Client: What surface of the target, a DksA C4-type domain-containing protein, does this antibody Fv cover?

Target: MSEPGILLTARALVLHDLAARGFDDAVTVSALEDAVAERQWWLDQWPDGAEHIAGLVAQDMQDRLTDSGVRWPRCTACDDLNDHELRIEPELGPDPHWVCERAGISVSRLGQLT

Starting Fv: VH: QVQLQESGPGLVKPSETLSLTCTVSGFSISDKIWHWVRQAPGKGLEWLGVIIGDGPTFYNTPFTSRLTISVDTSKNQFSLKLSSVTAADTAVYYCARERRNLFDHWGQGTLVTVSS VL: EIVLTQSPDFQSVTPKEKVTITCRASQSVSTFLHWYQQKPDQSPKLLIKHANILVSGIPSRFSGSGSGTDFTLTINSLEAEDAATYYCQQGFLFPYTFGQGTKLEIK

Predicted starting complex, target first:
Amino acid sequence: MSEPGILLTARALVLHDLAARGFDDAVTVSALEDAVAERQWWLDQWPDGAEHIAGLVAQDMQDRLTDSGVRWPRCTACDDLNDHELRIEPELGPDPHWVCERAGISVSRLGQLT
Amino acid sequence: QVQLQESGPGLVKPSETLSLTCTVSGFSISDKIWHWVRQAPGKGLEWLGVIIGDGPTFYNTPFTSRLTISVDTSKNQFSLKLSSVTAADTAVYYCARERRNLFDHWGQGTLVTVSS
Amino acid sequence: EIVLTQSPDFQSVTPKEKVTITCRASQSVSTFLHWYQQKPDQSPKLLIKHANILVSGIPSRFSGSGSGTDFTLTINSLEAEDAATYYCQQGFLFPYTFGQGTKLEIK
């Protein structure tokens, strides 16, 4: 897959999961576009890292939202009373999943959040 | 709960190889980005190099012929070897974890002295 | 290699005064510029990430600004515990680089 296709695929997967939790407003979409653009610079430094891009973009968006006081994606898969978010595993790899660390379960593949 | 701890000999003879290990707890090492940074006494921070997961490495230009960074996933450790050391390599050595182009976790640092 | 030049190298400061430290990059680093505080015999501690985002747990008297080549760390009302050396770091291109450091002391 070409570099433009890799970035477009990462954007589509992360946008789906943002929209699945109601974060598809113009400000959020603009932040996603910026996160995708930042990973173009990363690919320029490390072209062989293309397989990690989707997971990295998801993590970048999670960090941006956390910095603005927003928890995304909230875990709905366990009965822990404390509010928490899912995390991407593996952080570097071609098949990232949303995982609940507290329950030790994989909730969905990136791009398939409900 | 994440901790990085450097270990290795505090004294190394000139022309020998400096060897350090960073032991990581609280994270799995194989899907993170790991760096070595050093600081000579009374001097600034100097970036040495990076290993990305258990994959590629990038070294700062002055060190490309002398530096090796490697990972041992079975021990959850990554290591630094610096060959042909001189007194100029005397420094505190830090291991660090990168997230999004910055260092969010640092080891405590270990002083290595190069002296006869 | 991207050279980061900090100013000043050293400053002796009266408590409660405003302190400004600058970092100039030899080429654009976008917002990939971060600030660390280092006290004697300690590891560096992240203060400001991505030019202007305050790290959780860092006092609000610290702030950062800038993008591209010109960046500023501000301590709005200096306290005694802020005596330390401050470093900027770029994460835009390998090799990552640090500024030479700015040492702040209390008068």
């Amino acid at each position: 897959m070409s570099e433009p296709g890799i970035l477009l695929t990462a954007r589509a997967l992360v946008l789906h999961d943002l929209a699945a939790r109601g974060f598809d407003d113009a400000v959020t979409v603009s932040a996603l576009e910026d996160a995708v653009a930042e990973r173009q610079w990363w690919l320029d430094q490390w072209p062989d890292g293309a397989e990690h891009i989707a997971g990295l973009v998801a993590q970048d968006m999670q960090d941006r939202l956390t910095d603005s006081g927003v928890r995304w994606p909230r875990c709905t898969a366990c009965d822990d009373l404390n509010d928490h978010e899912l995390r991407i595993e593996p952080e570097l790899g071609p098949d990232p999943h949303w995982v609940c660390e507290r329950a030790g379960i994989s909730v969905s593949r990136l791009g398939q959040l409900t | 709960q994440v901790q990085l701890q450097e270990s290795g000999p505090g004294l190394v003879k000139p022309s020998e190889t400096l060897s350090l290990t960073c032991t990581v707890s609280g994270f799995s090492i194989s899907d993170k980005i790991w760096h070595w940074v050093r600081q000579a006494p009374g001097k600034g921070l100097e970036w040495l190099g990076v290993i990305i997961g258990d994959g590629p490495t990038f070294y700062n230009t002055p060190f490309t012929s002398r530096l090796t960074i490697s990972v041992d996933t079975s021990k959850n450790q990554f290591s630094l070897k610096l060959s042909s050391v001189t007194a100029a390599d005397t420094a505190v050595y830090y291991c660090a974890r990168e997230r999004r182009n910055l260092f969010d976790h640092w080891g405590q640092g270990t002083l290595v002295t190069v002296s006869s | 290699e991207i050279v980061l030049t900090q100013s000043p190298d050293f400053q002796s400061v009266t408590p409660k005064e405003k302190v400004t430290i600058t970092c100039r990059a030899s080429q654009s680093v976008s917002t990939f510029l971060h600030w660390y505080q280092q006290k004697p015999d300690q590891s560096p501690k992240l203060l400001i990430k991505h030019a202007n985002i305050l790290v959780s747990g860092i006092p609000s008297r610290f702030s950062g600004s800038g993008s591209g080549t010109d960046f500023t760390l501000t301590i709005n009302s200096l306290e005694a515990e802020d005596a330390a050396t401050y470093y900027c770091q770029q994460g835009f291109l390998f090799p990552y680089t640090f500024g030479q450091g700015t040492k702040l002391e209390i008068k």

Consultant: A mostly helical face and a neighboring loop, bearing tryptophans and many acidic residues. All structures and binding outcomes here are computed, and none has been measured. Numbering runs sequentially along each chain, and each step is compared with the baseline, the best design so far.

Client: Consider heavy-chain K32N/P56S/F58L/R100N. Does it raise, lower, or preserve binding?

Consultant: It sharply lowers predicted binding. Heavy-chain K32 and R100 form salt bridges with target E91 and E38, while heavy-chain P56 and F58 rest against target W46. The variant cannot be placed reliably, and no single mutation can be blamed.

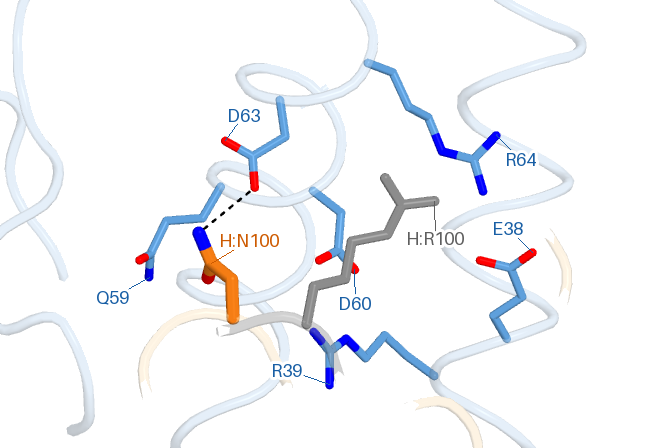
Heavy-chain R100N near target E38, D60 and R64, with the old side chain gray, the new orange and target residues blue. Throughout, dashed lines are the polar contacts of just the one model drawn; the discussion ignores those that don't recur across predictions.

Client: Should heavy-chain F58K go into the affinity-maturation round?

Consultant: Yes; it is predicted to boost binding and joins the baseline. In CDR-H2, a ring lying against target W46 gives way to a lysine that hydrogen-bonds to the target's Q45 backbone. That bond may help, as may new contacts with W46 from heavy-chain V50 and light-chain F94.

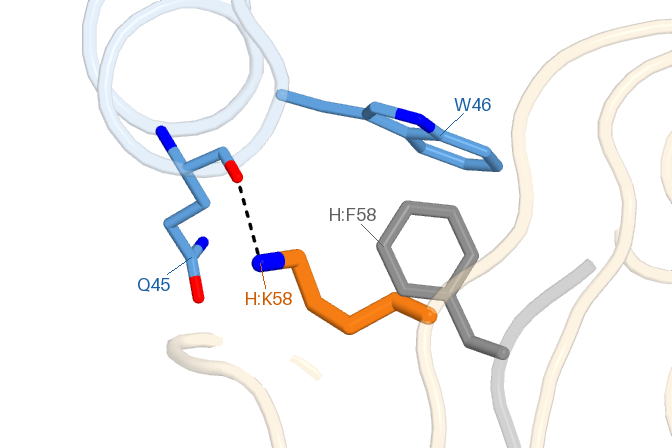
Heavy-chain F58K beside target Q45 and W46.

Client: Is the interaction likely to be reinforced by heavy-chain I33V/I51L/P56A with light-chain L93Y?

Consultant: No, it is predicted to be badly undermined. Heavy-chain A56 lacks proline's contact with target D48, and light-chain F92 and F94 lose backbone hydrogen bonds to target Q45. These losses may outweigh the contacts the new residues make with target L92 and W41.

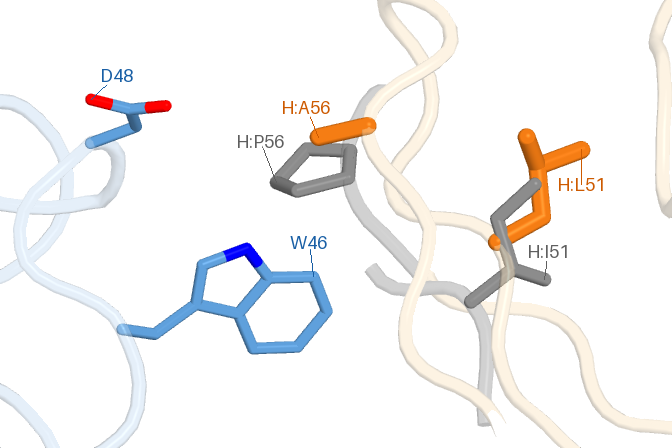
Heavy-chain I51L/P56A with target W46 and D48.

Client: Consider heavy-chain K32R. Does binding rise, fall, or hold?

Consultant: Predicted binding falls. Either CDR-H1 side chain pairs with target E91, but heavy-chain K58 loses its bond to the target's Q45 backbone, so the cost may be indirect.

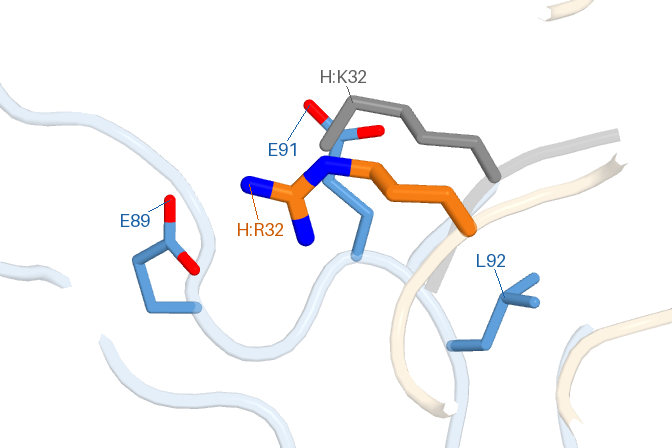
Heavy-chain K32R near target E89, E91 and L92.

Client: Should heavy-chain I52L/R99L go forward?

Consultant: Yes; modelled binding improves, and both enter the baseline. Heavy-chain L52 keeps isoleucine's contacts with target W42, W46, H52 and L92. Heavy-chain L99 gives up salt bridges to target D63 and E91, while heavy-chain R100 picks up D63. The contacts don't clearly explain the gain.

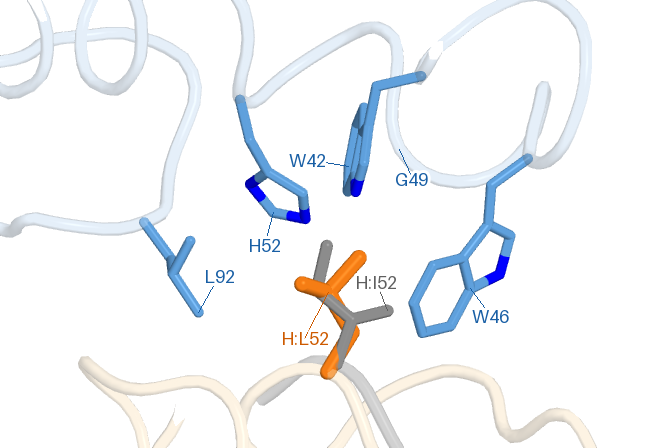
Heavy-chain I52L among target W42, W46, H52 and L92.

Client: Would heavy-chain K32N/L52W with light-chain F92I/F94V reinforce the interaction?

Consultant: No, it is expected to weaken greatly, and no trustworthy bound structure emerges. The mutations remove a salt bridge to target E91 and rings touching target W41 and W46. Tryptophan might also crowd the leucine's site, but these effects cannot be separated.

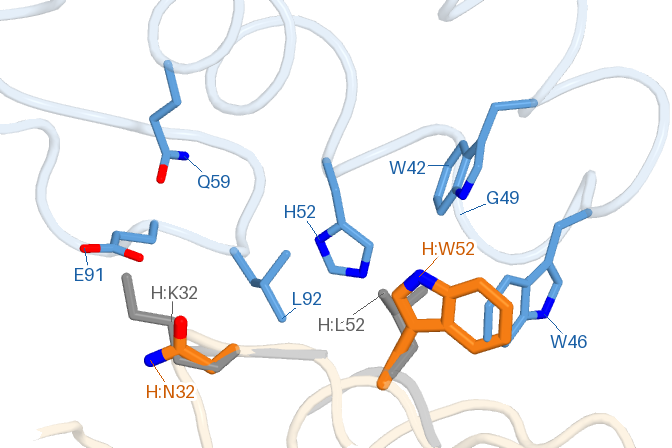
Heavy-chain K32N/L52W laid onto the baseline's pose, near target W42, W46 and E91.

Client: Consider heavy-chain N101F. What happens to binding?

Consultant: Predicted binding rises greatly, making this the baseline. The CDR-H3 asparagine has no lasting target contact, whereas phenylalanine nestles against target E38, R39 and W42. Its ring probably buries unused surface on the tryptophan and the charged residues' carbon stems.

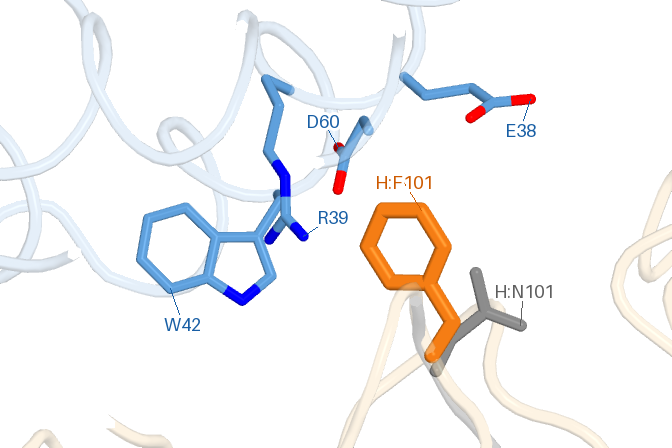
Heavy-chain N101F beside target E38, R39 and W42.

Client: Should light-chain F32Y go into the round?

Consultant: Optional; computed binding is about the same, so the baseline stays. This CDR-L1 ring still touches target E38 and adds a hydrogen bond, perhaps offset by heavy-chain L99 losing contact with target D63.

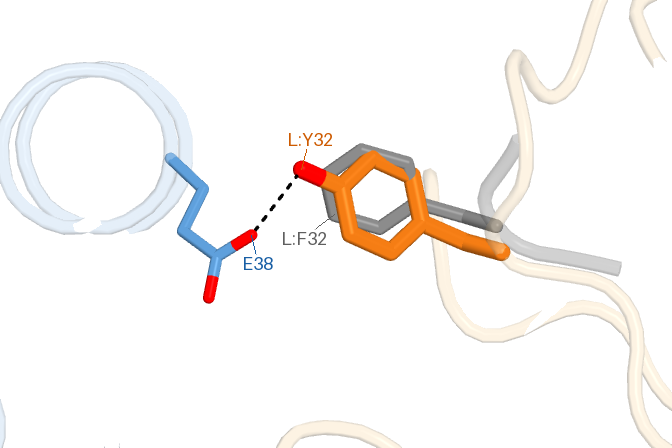
Light-chain F32Y beside target E38.

Client: Is heavy-chain R100W likely to reinforce the interaction?

Consultant: No, the prediction is far weaker binding. This CDR-H3 arginine forms salt bridges with target E38, D63 and D67. Tryptophan covers similar ground and hydrogen-bonds to E38 but is neutral, suggesting that this acidic patch wants positive charge.

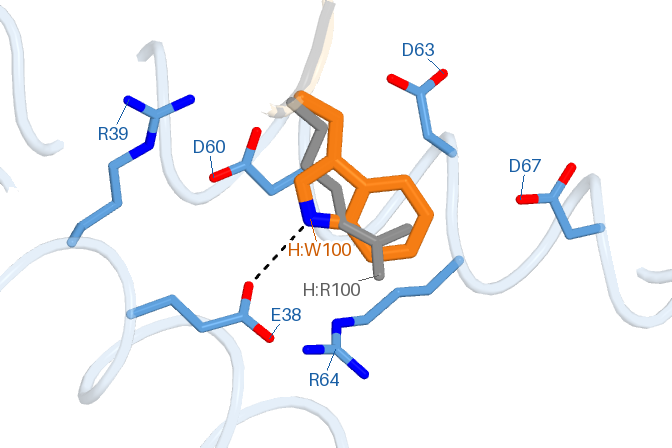
Heavy-chain R100W among target E38, D60, D63 and D67.

Client: Consider heavy-chain P56H. Does it raise, lower, or preserve binding?

Consultant: It lowers modelled binding steeply. Proline touches target W46 and D48, while histidine keeps only W46, as alanine does. Proline's compact, rigid ring may suit the shape of CDR-H2 here.

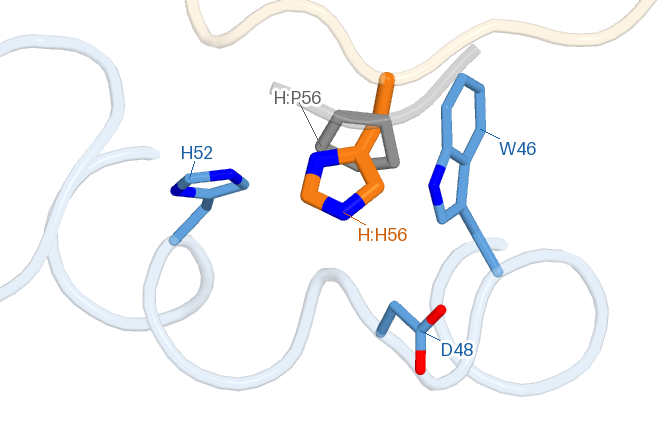
Heavy-chain P56H near target W46, D48 and H52.

Client: Does heavy-chain F101Y belong in the round?

Consultant: It is optional; predicted binding hardly moves, and the baseline keeps phenylalanine. Both rings meet target E38, R39 and W42. Tyrosine adds a hydrogen bond to R39, but the ring appears to do the work.

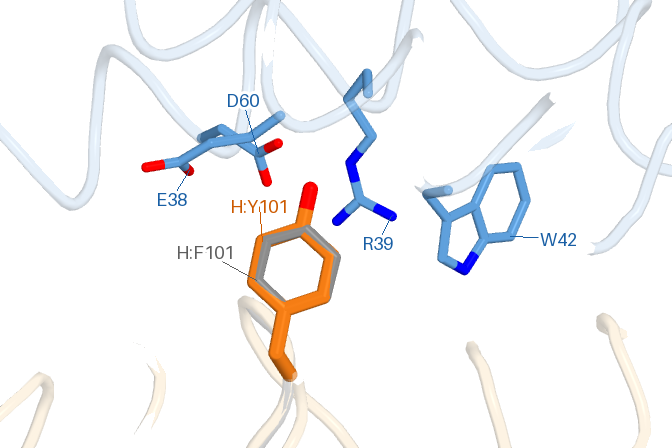
Heavy-chain F101Y beside target E38, R39 and W42.

Client: Is the interaction likely to be reinforced by heavy-chain D31S?

Consultant: No, it is predicted to stay much as it is, and the baseline stands. Serine keeps the CDR-H1 contact with target P90 and removes a negative charge near target E89, so that repulsion probably costs little.

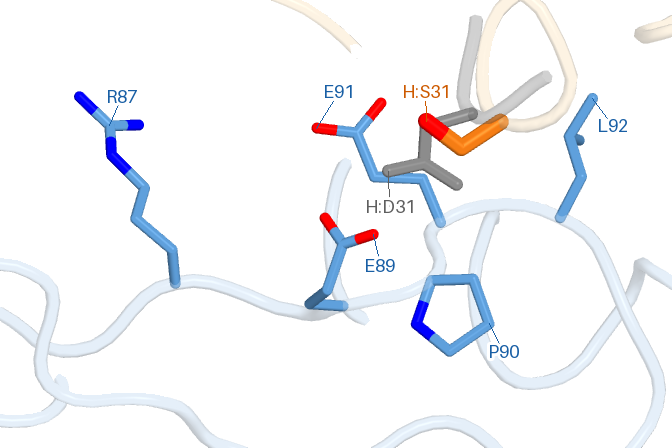
Heavy-chain D31S near target E89 and P90.

Client: Consider heavy-chain D31Y/V50S/L52K/F101L. Which way does binding go?

Consultant: Far down in the prediction, with no dependable placement of the antibody. Heavy-chain V50, L52 and F101 together cover target W42 and W46. Serine and lysine plausibly suit that nonpolar surface poorly, though no mutation is isolated.

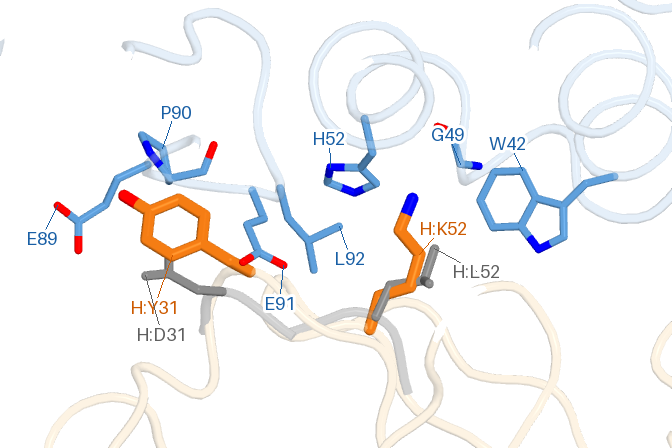
Heavy-chain D31Y/L52K laid onto the baseline's pose, near target W42, H52 and P90.

Client: Should heavy-chain K58R with light-chain K49F go forward?

Consultant: No; expected binding drops heavily, and the bound arrangement is uncertain. Heavy-chain K58 bonds to the target's Q45 backbone, and light-chain K49, in the framework, pairs with target D63 and D67. Phenylalanine cannot form those salt bridges, but either mutation could be responsible.

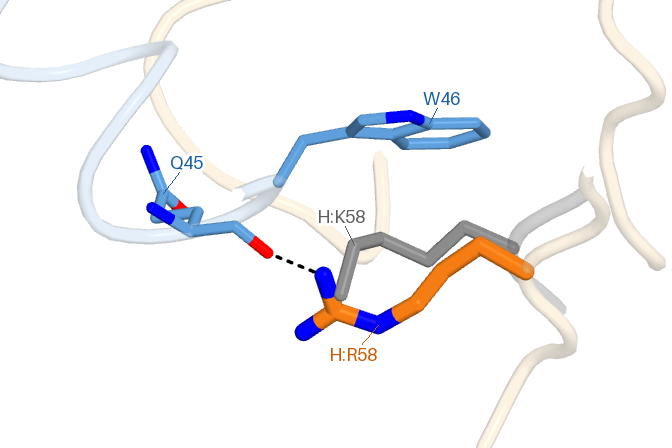
Heavy-chain K58R beside target Q45 and W46.

Client: Would heavy-chain I29V/D31N/L99R with light-chain F32L reinforce the interaction?

Consultant: Yes, that is the prediction, and all four join the baseline. Restored heavy-chain R99 replaces simple packing with a hydrogen bond to target Q59 and salt bridges to target D63 and E91, while heavy-chain N31 reaches target L92. Heavy-chain V29 makes no steady contact, light-chain L32 only grazes target E38, and heavy-chain K32 and R100 lose salt bridges to E91 and D63, respectively. Credit belongs to the set.

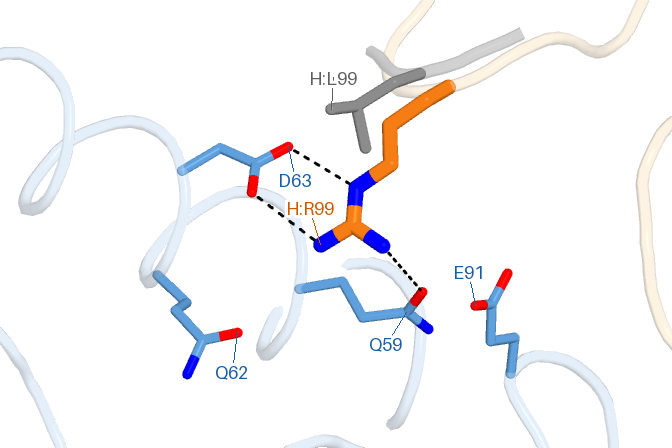
Heavy-chain L99R among target Q59, D63 and E91.

Client: Consider light-chain I53F. Does binding rise, fall, or hold?

Consultant: Predicted binding holds, and the baseline keeps isoleucine. Either CDR-L2 residue leans on target D67, and the larger ring finds no new partner.

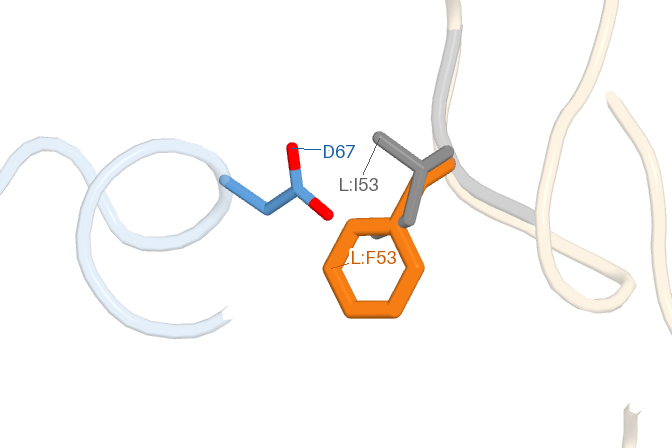
Light-chain I53F beside target D67.

Client: Which design ranks highest?

Consultant: The one carrying heavy-chain I29V/D31N/I52L/F58K/N101F and light-chain F32L. It is predicted to bind far better than the start, with a confidently modelled interface.

Final Fv: VH: QVQLQESGPGLVKPSETLSLTCTVSGFSVSNKIWHWVRQAPGKGLEWLGVILGDGPTKYNTPFTSRLTISVDTSKNQFSLKLSSVTAADTAVYYCARERRFLFDHWGQGTLVTVSS VL: EIVLTQSPDFQSVTPKEKVTITCRASQSVSTLLHWYQQKPDQSPKLLIKHANILVSGIPSRFSGSGSGTDFTLTINSLEAEDAATYYCQQGFLFPYTFGQGTKLEIK

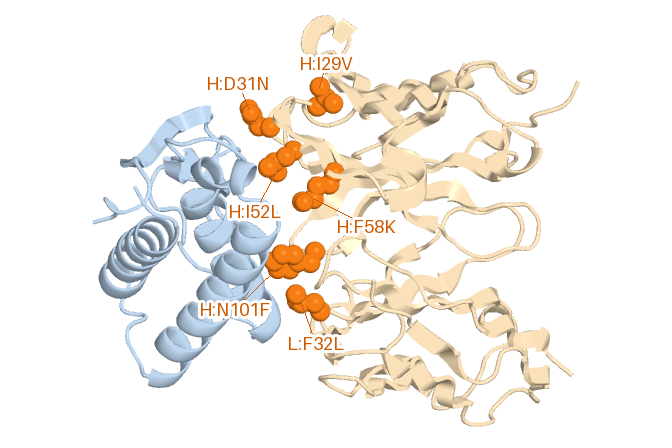
The final complex, with the target pale blue, the antibody pale orange and side chains that differ from the start as orange spheres.

Client: What does this target want from a binder?

Consultant: The predictions favor an aromatic ring, phenylalanine or tyrosine, at heavy-chain 101 against target E38, R39 and W42. Around target W46, they favor nonpolar heavy-chain residues at 50 and 52, proline at 56 and lysine at 58. That lysine and the backbones of light-chain F92 and F94 hydrogen-bond to target Q45.

The acidic surface appears to want positive partners, most clearly heavy-chain R100. Heavy-chain R97 and R99 and light-chain K49 also supply salt bridges, though their individual worth is unresolved.

The predictions argue against trading heavy-chain R100's charge for bulk, replacing heavy-chain P56, swapping heavy-chain K32 for arginine and, less certainly, making heavy-chain 50 and 52 polar. Extra hydroxyls or a larger side chain at an existing contact bring little expected gain.